The target is a urease accessory protein from Actinomycetes: MHKLFEIVGHRSDDGVHDRLHDLEHRGLVVRLVLPTAELGRRRFRATGSDGQEYGVALDREAVLRDGSVLRLDADGAVVVEVEEPATLTLRATSREGAMQLGWHAGHLHWRVRMEDDLLVVLLDGPAADHLARIRPWLDRGAVEVVE

The starting design is a 74-residue minibinder: SRTYRFNAFPRSPSSRLTDQQYGLLMGLFFLLGLDAGEEGMSEAEFRRELAELVERFEREHGVDLSTDFTYEEN

Backbone model:
Amino acid sequence: MHKLFEIVGHRSDDGVHDRLHDLEHRGLVVRLVLPTAELGRRRFRATGSDGQEYGVALDREAVLRDGSVLRLDADGAVVVEVEEPATLTLRATSREGAMQLGWHAGHLHWRVRMEDDLLVVLLDGPAADHLARIRPWLDRGAVEVVE
Amino acid sequence: SRTYRFNAFPRSPSSRLTDQQYGLLMGLFFLLGLDAGEEGMSEAEFRRELAELVERFEREHGVDLSTDFTYEEN
């Protein structure tokens, strides 16, 4: 059983993204797929995408989220993936708004589902942080939050 | 009318898309989905338009998107 004791970074961090990208191409990234309800746990066992067992034992103040990296070496990585993450649904109010919203989501490496004029962001952290990244477009009405 | 849904995630480092290229691609994808819904595209038309968008992007940017995004049908 592999043991994991800390969160060493996040999928979207500078430098981490590129390293994970390279490891993924080589088939060396293990995903720990967790339901949202399990993210509050600090100690648990999970089966990785490689079929192996991982024992996770994190410090009290550690917080798992979608994209948390639990190991990142030259030879492999272990990344948390949330099975049913919380979402933030955004609507574009014009074609220009749609292009801008899609561009920023891609540029920021957001995981999204697109449905007509809706862009559903799969959250890996607080919704407020995501909204702050697109504040100018929200303020001028090019994009609006749904619900 | 028909709703077109797809997930868009980076999948492969071999493409080496820059953040700006990912942004452009995701903007174009979202705009295509909006247009498909407004125009009532058939699923076949949507798949054709998506394939043409991908091929044009690959040609213009010198990249290979075959492993860089996922597409889920409704």

The site takes in a helical stretch of the target from Arg95 to His107, the nearby His109, and a strand from Val112 to Glu115 that turns through an acidic loop at Asp116 and Asp117. Another target helix contributes His21, Asp22 and His25. The starting binder engages mainly through its first helix, with Phe29 against target Met114, Phe30 among residues including target Ala98, Leu101 and Leu119, and Asp35 in a salt bridge with target Arg95. Every structure and binding effect described here is computed, not measured.

The S14Q mutant is predicted to bind about as tightly as the start. This binder loop position makes no lasting contact with the target as either serine or glutamine, so the longer amide apparently has no partner to work with. Binder Tyr22 picks up a contact with target Gly106, to no evident benefit. The starting design remains the parent sequence.

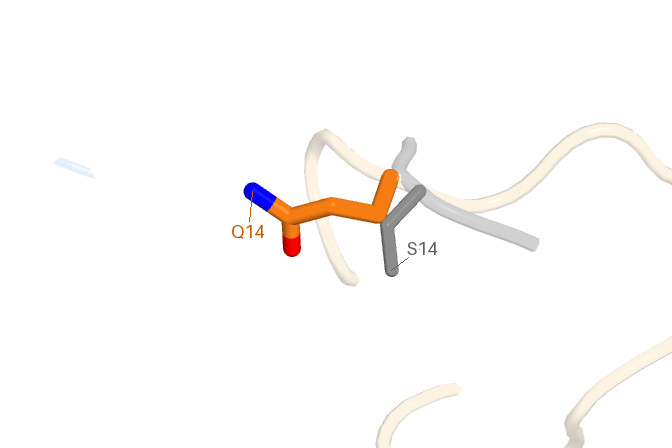
S14Q, with the old binder overlaid on the new pose, the old side chain gray and the new one orange; target residues, blue in close-ups, are too distant to be drawn here. In every panel, a dashed line is a polar contact in that particular model; some don't hold up in repeat predictions, and the text doesn't count them.

With G37K, the modelled interface improves greatly. Gly37, in the binder's first helix, only grazes target Asp116, whereas lysine lies against both Asp116 and Asp117 and forms a salt bridge with the latter. Binder Tyr4 also gains a backbone-to-backbone hydrogen bond with target Met114. The benefit plausibly comes from having a side chain that reaches the acidic loop, and replacing a flexible glycine may steady the helix too. This mutant becomes the parent sequence.

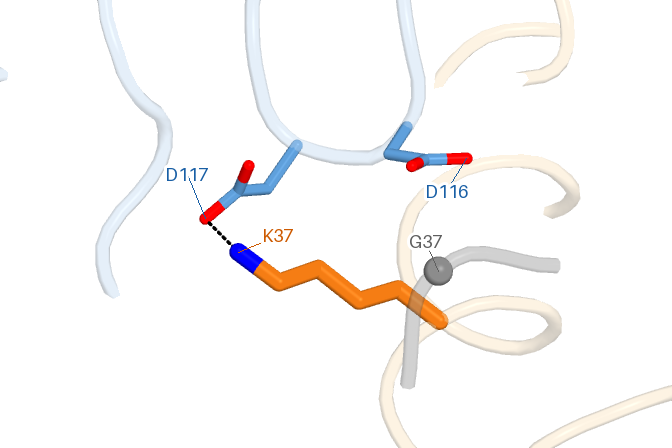
G37K beside target Asp116 and Asp117.

S66E is predicted to be beneficial. Ser66, in the binder's second strand, has no stable target contact, and glutamate only brushes target His25. The pose shifts, however: binder Arg2 gains a backbone hydrogen bond to target Asp116, and binder Leu24 and Leu31 settle on target Met99. In exchange, binder Thr3 leaves target Glu115, and binder Phe6 and Met26 leave target Met114. The gain may owe more to this reseating than to the glutamate's own contact. The edit is carried forward.

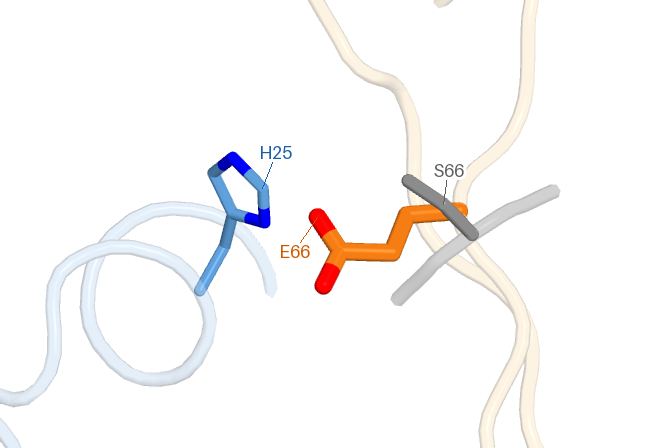
S66E and target His25, with the old binder superimposed on the new pose.

The G33D mutant is far inferior to the parent sequence by the score. Gly33, in the binder's first helix, sits just within reach of target Met114 and Asp116. The mutant yields no reliable pose, so the cause has to be inferred: a carboxylate here would be crowded between a hydrophobic side chain and another negative charge. The edit is dropped.

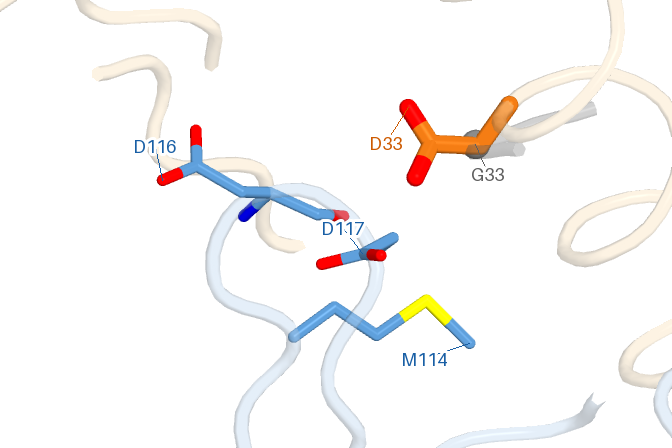
G33D with target Met114, Asp116 and Asp117.

The R2N mutant is predicted to bind more weakly. Arg2, in the binder's first strand, makes backbone hydrogen bonds with target Asp116, which asparagine hardly reaches. The pose moves, so that binder Tyr4 pairs with target Asp116 in place of Met114, binder Thr3 leaves target Arg113, and binder Arg5 meets target Glu115. Arginine may suit this acidic edge through its positive charge, and the slipped strand pairing could add to the cost. Arg2 stays.

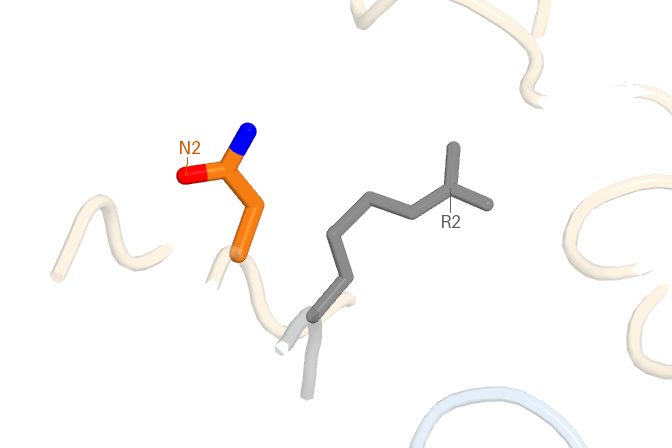
R2N, with the old binder overlaid on the new pose and no target residue near enough to draw.

R16L is predicted to be neutral. In the binder's loop, Arg16 forms a salt bridge with target Asp22, and leucine gives this up for a glancing contact with target His21. The ion pair seems to contribute little, as is common where water competes for both charges. The parent sequence is unchanged.

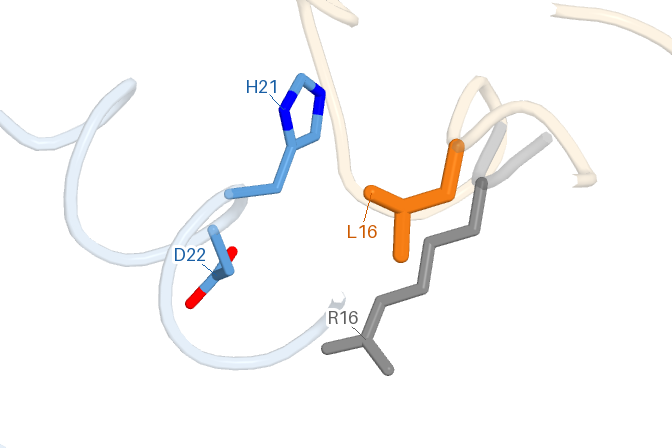
R16L near target His21 and Asp22.

The G33V mutant is predicted to bind more tightly. Where glycine only skirts target Met114 and Asp116, valine rests against Met114. Binder Phe30 adjusts, gaining target Asp117 and Leu118 while losing Gly102, and binder Leu34 parts from target Ala98. Set beside the aspartate result, this suggests room for a small side chain, provided it is nonpolar and matches the methionine. G33V joins G37K and S66E in the parent sequence.

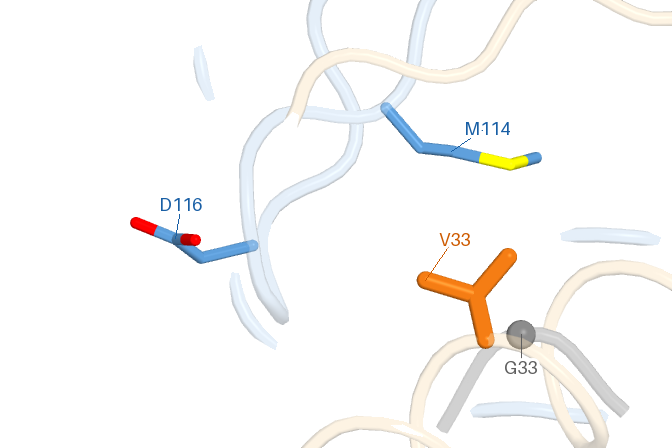
G33V with target Met114 and Asp116.

K37H leaves the score essentially level. Lys37 lies against target Asp117 and forms a salt bridge with it, while histidine contacts both Asp116 and Asp117 without that bridge. The earlier gain over glycine therefore seems not to require a full positive charge, and covering the loop with a compatible side chain may be enough. The parent sequence keeps lysine.

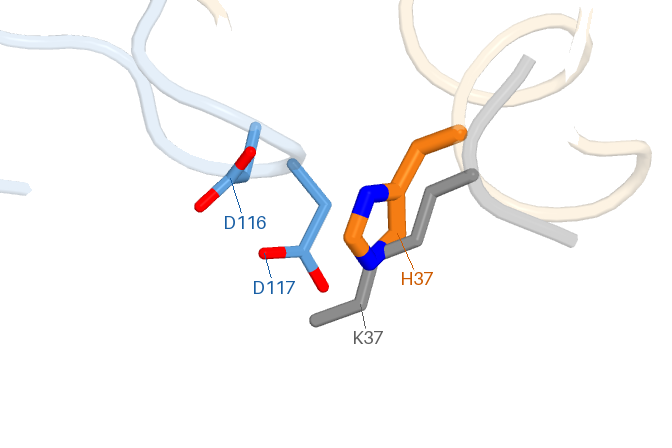
K37H alongside target Asp116 and Asp117.

With L34H, the modelled interface deteriorates. Leu34, in the binder's first helix, rests on target Asp117, but histidine lies against target Ser94, Arg95 and Ala98 instead. The binder loses the salt bridge from Lys37 to target Asp117, along with the contacts of Leu31 with target Met99 and Thr3 with target Arg113. Binder Asp19 also comes near the like charge of target Asp14. A polar ring probably fits this spot less well than an aliphatic chain, and leucine is retained.

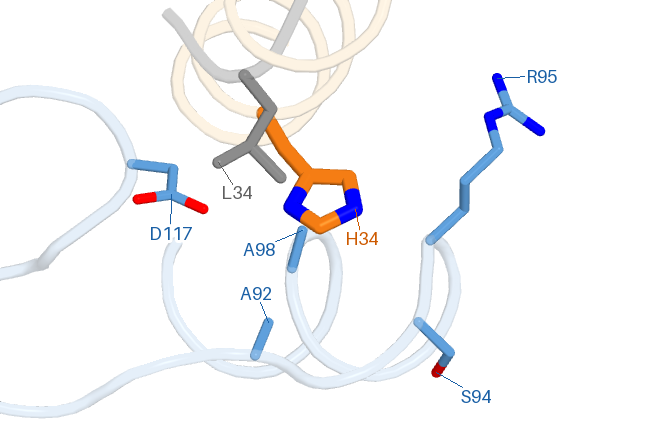
L34H among target Ala92, Ser94, Arg95, Ala98 and Asp117.

F29S is predicted to be deleterious. The ring of Phe29 extends from the binder's first helix onto target Met114, which serine scarcely touches. The binder's first strand loosens too, with Arg2 losing its hydrogen bonds to target Asp116 and Tyr4 its packing against Met114. New contacts from binder Tyr22 to target His109 and binder Met26 to target Val112 do not compensate. The ring likely both covers the methionine and supports the neighbouring strand, and the edit is not kept.

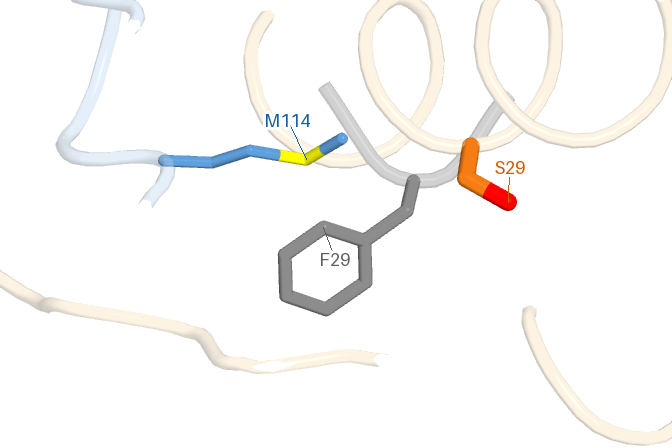
F29S next to target Met114.

The L34K mutant is predicted to bind far more weakly. Leucine contacts target Asp117, so lysine might seem a natural partner, yet the mutant cannot be placed on the target with confidence. Together with the histidine result, this suggests that position 34 needs a nonpolar side chain, perhaps because it borders the hydrophobic patch around binder Phe30. The parent sequence stands.

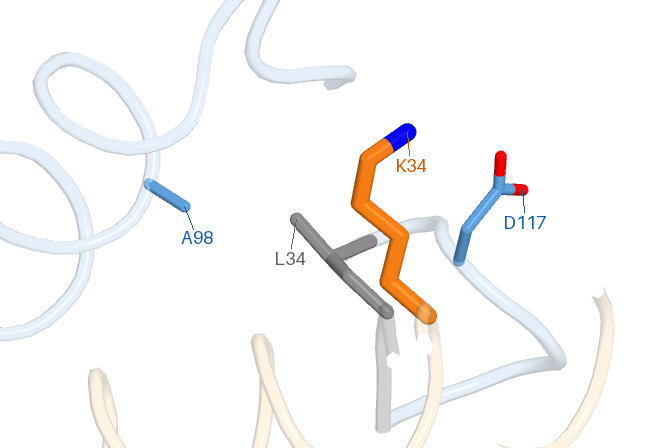
L34K with target Ala98 and Asp117.

By the score, R2Y is inferior to the parent sequence. Tyrosine preserves the backbone hydrogen bonds to target Asp116, but binder Lys37 loses its salt bridge with target Asp117 and binder Phe30 loses target Leu118. Farther off, binder Phe9 meets target His21 and binder Asp19 nears target Asp14. Backbone pairing alone is apparently not enough. Since both uncharged replacements fare worse, arginine's charge may help near the acidic loop, although it makes no modelled salt bridge. Arg2 is kept.

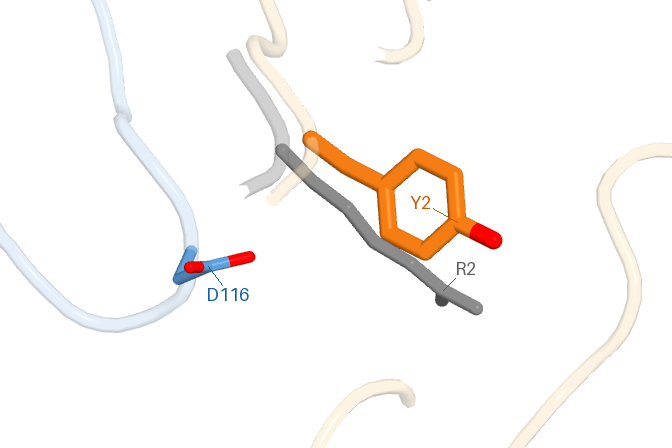
R2Y beside target Asp116.

F30L is predicted to be strongly deleterious. Phe30 reaches from the binder's first helix into a pocket lined by target Ala98, Leu101, Met114, Asp117, Leu118 and Leu119. With leucine, no trustworthy pose emerges. Being hydrophobic is apparently not sufficient here, and the larger, flat ring is probably needed to fill the space between the target's helix and strands. The parent sequence keeps phenylalanine.

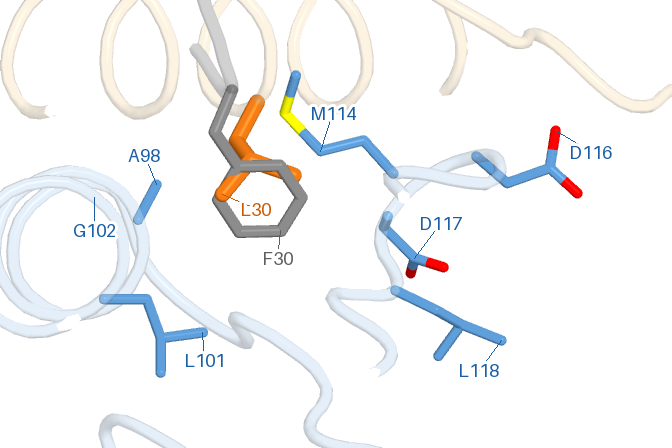
F30L among target Ala98, Leu101, Gly102, Met114, Asp116, Asp117 and Leu118.

The D19H mutant is predicted to bind more weakly. Asp19, early in the binder's first helix, lies against target His109 and hydrogen-bonds to it, though it is close to the like charge of target Asp18. Histidine keeps the His109 interactions, adds a hydrogen bond to target Asp14 and touches target His107. Binder Phe9 and Glu66 also gain contacts, with target His21 and His25 respectively. These changes look favorable and do not explain the result. The edit is set aside.

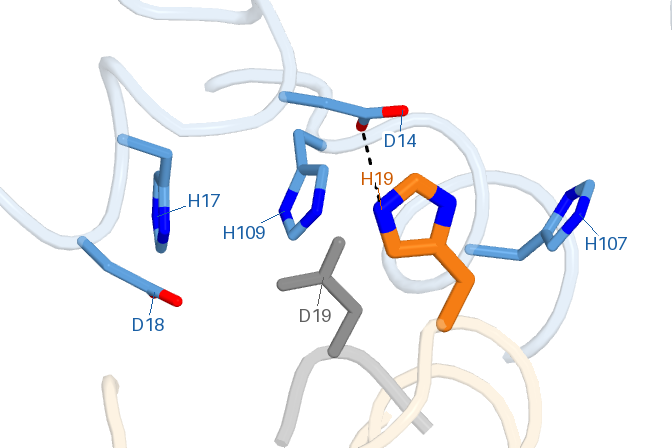
D19H among target Asp14, His17, Asp18, His107 and His109.

G23S makes the modelled interface deteriorate. Gly23 lies where the binder's first helix passes the target helix, lightly touching target Gly102, Trp103, Gly106 and His107. Serine presses on Trp103 and His107 and hydrogen-bonds to the His107 backbone. Meanwhile, binder Asp19 loses its hold on target His109, and binder Phe30 trades target Leu118 for Gly102. Even a small side chain seems to disturb the fit of the helices by more than a new hydrogen bond repays. Glycine stays.

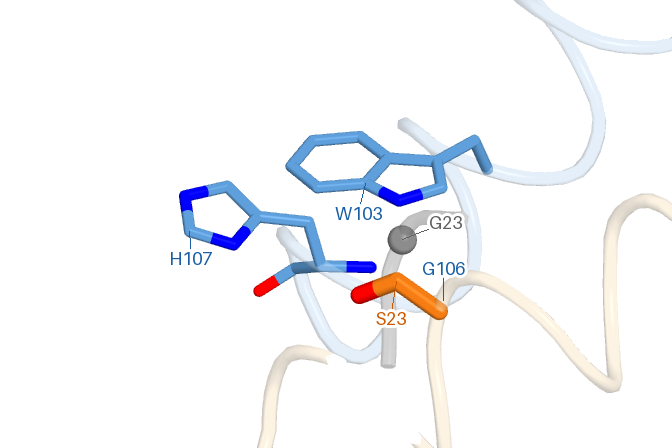
G23S facing target Trp103, Gly106 and His107.

M26Y is predicted to be deleterious. Both methionine and tyrosine, at this position in the binder's first helix, lie against target Gly106. Binder Phe9 and Tyr22 gain contacts with target His21 and His17 respectively, while binder Asp19 loses its packing against target His109 and approaches target Asp14. The local contact offers no clear explanation, though flexible methionine may adapt to the target helix better than a rigid ring. The parent sequence retains Met26.

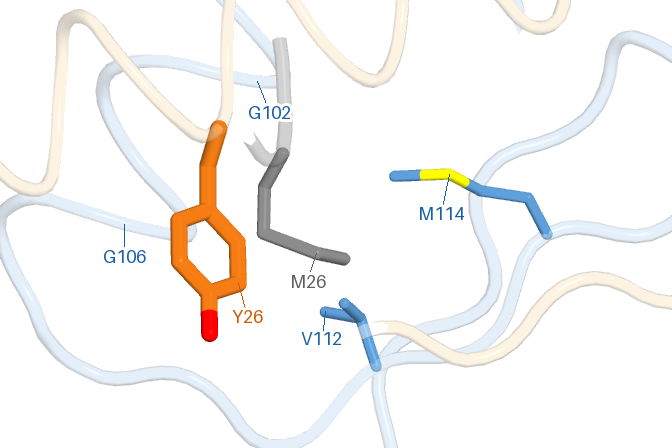
M26Y with target Gly102, Gly106, Val112 and Met114.

The G23W mutant is far inferior by the score. Glycine's light contacts with the target helix give way to a complex with no dependable pose. Tryptophan presumably cannot fit where the helices approach so closely, which agrees with the smaller penalty for serine. The edit is discarded.

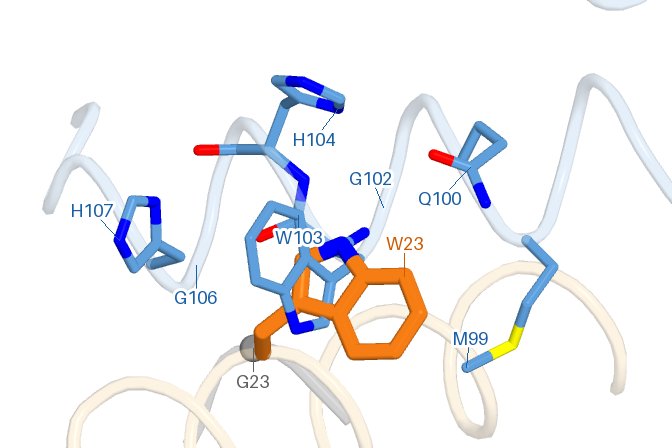
G23W laid onto the parent sequence's pose, with target Met99, Gln100, Gly102, Trp103, His104, Gly106 and His107.

The best design of the series carries G33V, G37K and S66E. Its interface is modelled with confidence, and it is far superior to the start by the score. Its sequence is: SRTYRFNAFPRSPSSRLTDQQYGLLMGLFFLLVLDAKEEGMSEAEFRRELAELVERFEREHGVDLETDFTYEEN

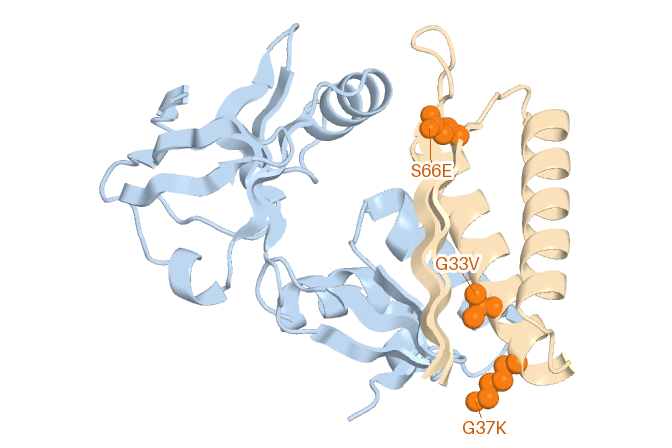
The whole final complex, with the target pale blue, the binder pale orange and the side chains that differ from the start as orange spheres.

The predictions favor a binder that lays a largely nonpolar helix face across the target's helix and the strand holding Met114. At its centre, binder Phe30 fills the pocket by target Ala98, Leu101 and Leu119, where even leucine is a poor substitute. Around it, the favored binder residues are an aromatic Phe29 and a small nonpolar Val33 against target Met114, with an aliphatic Leu34 alongside. Where the helices pass closely near target Gly106, the models prefer glycine at binder position 23 and flexible methionine at 26, with binder Asp19 hydrogen-bonded to target His109.

At the target's acidic loop, the predictions favor a side chain at binder position 37 that reaches target Asp116 and Asp117, with lysine and histidine serving about equally. They also favor arginine at binder position 2, in a first strand whose backbone pairs with target Met114 and Asp116. Glutamate at binder position 66 helps, perhaps indirectly, while loop positions 14 and 16 are indifferent to the edits tried. The binder changes to avoid, by these predictions, are a negative charge at 33, a polar or charged side chain at 34, loss of the ring at 29 or 30, and added bulk at 23.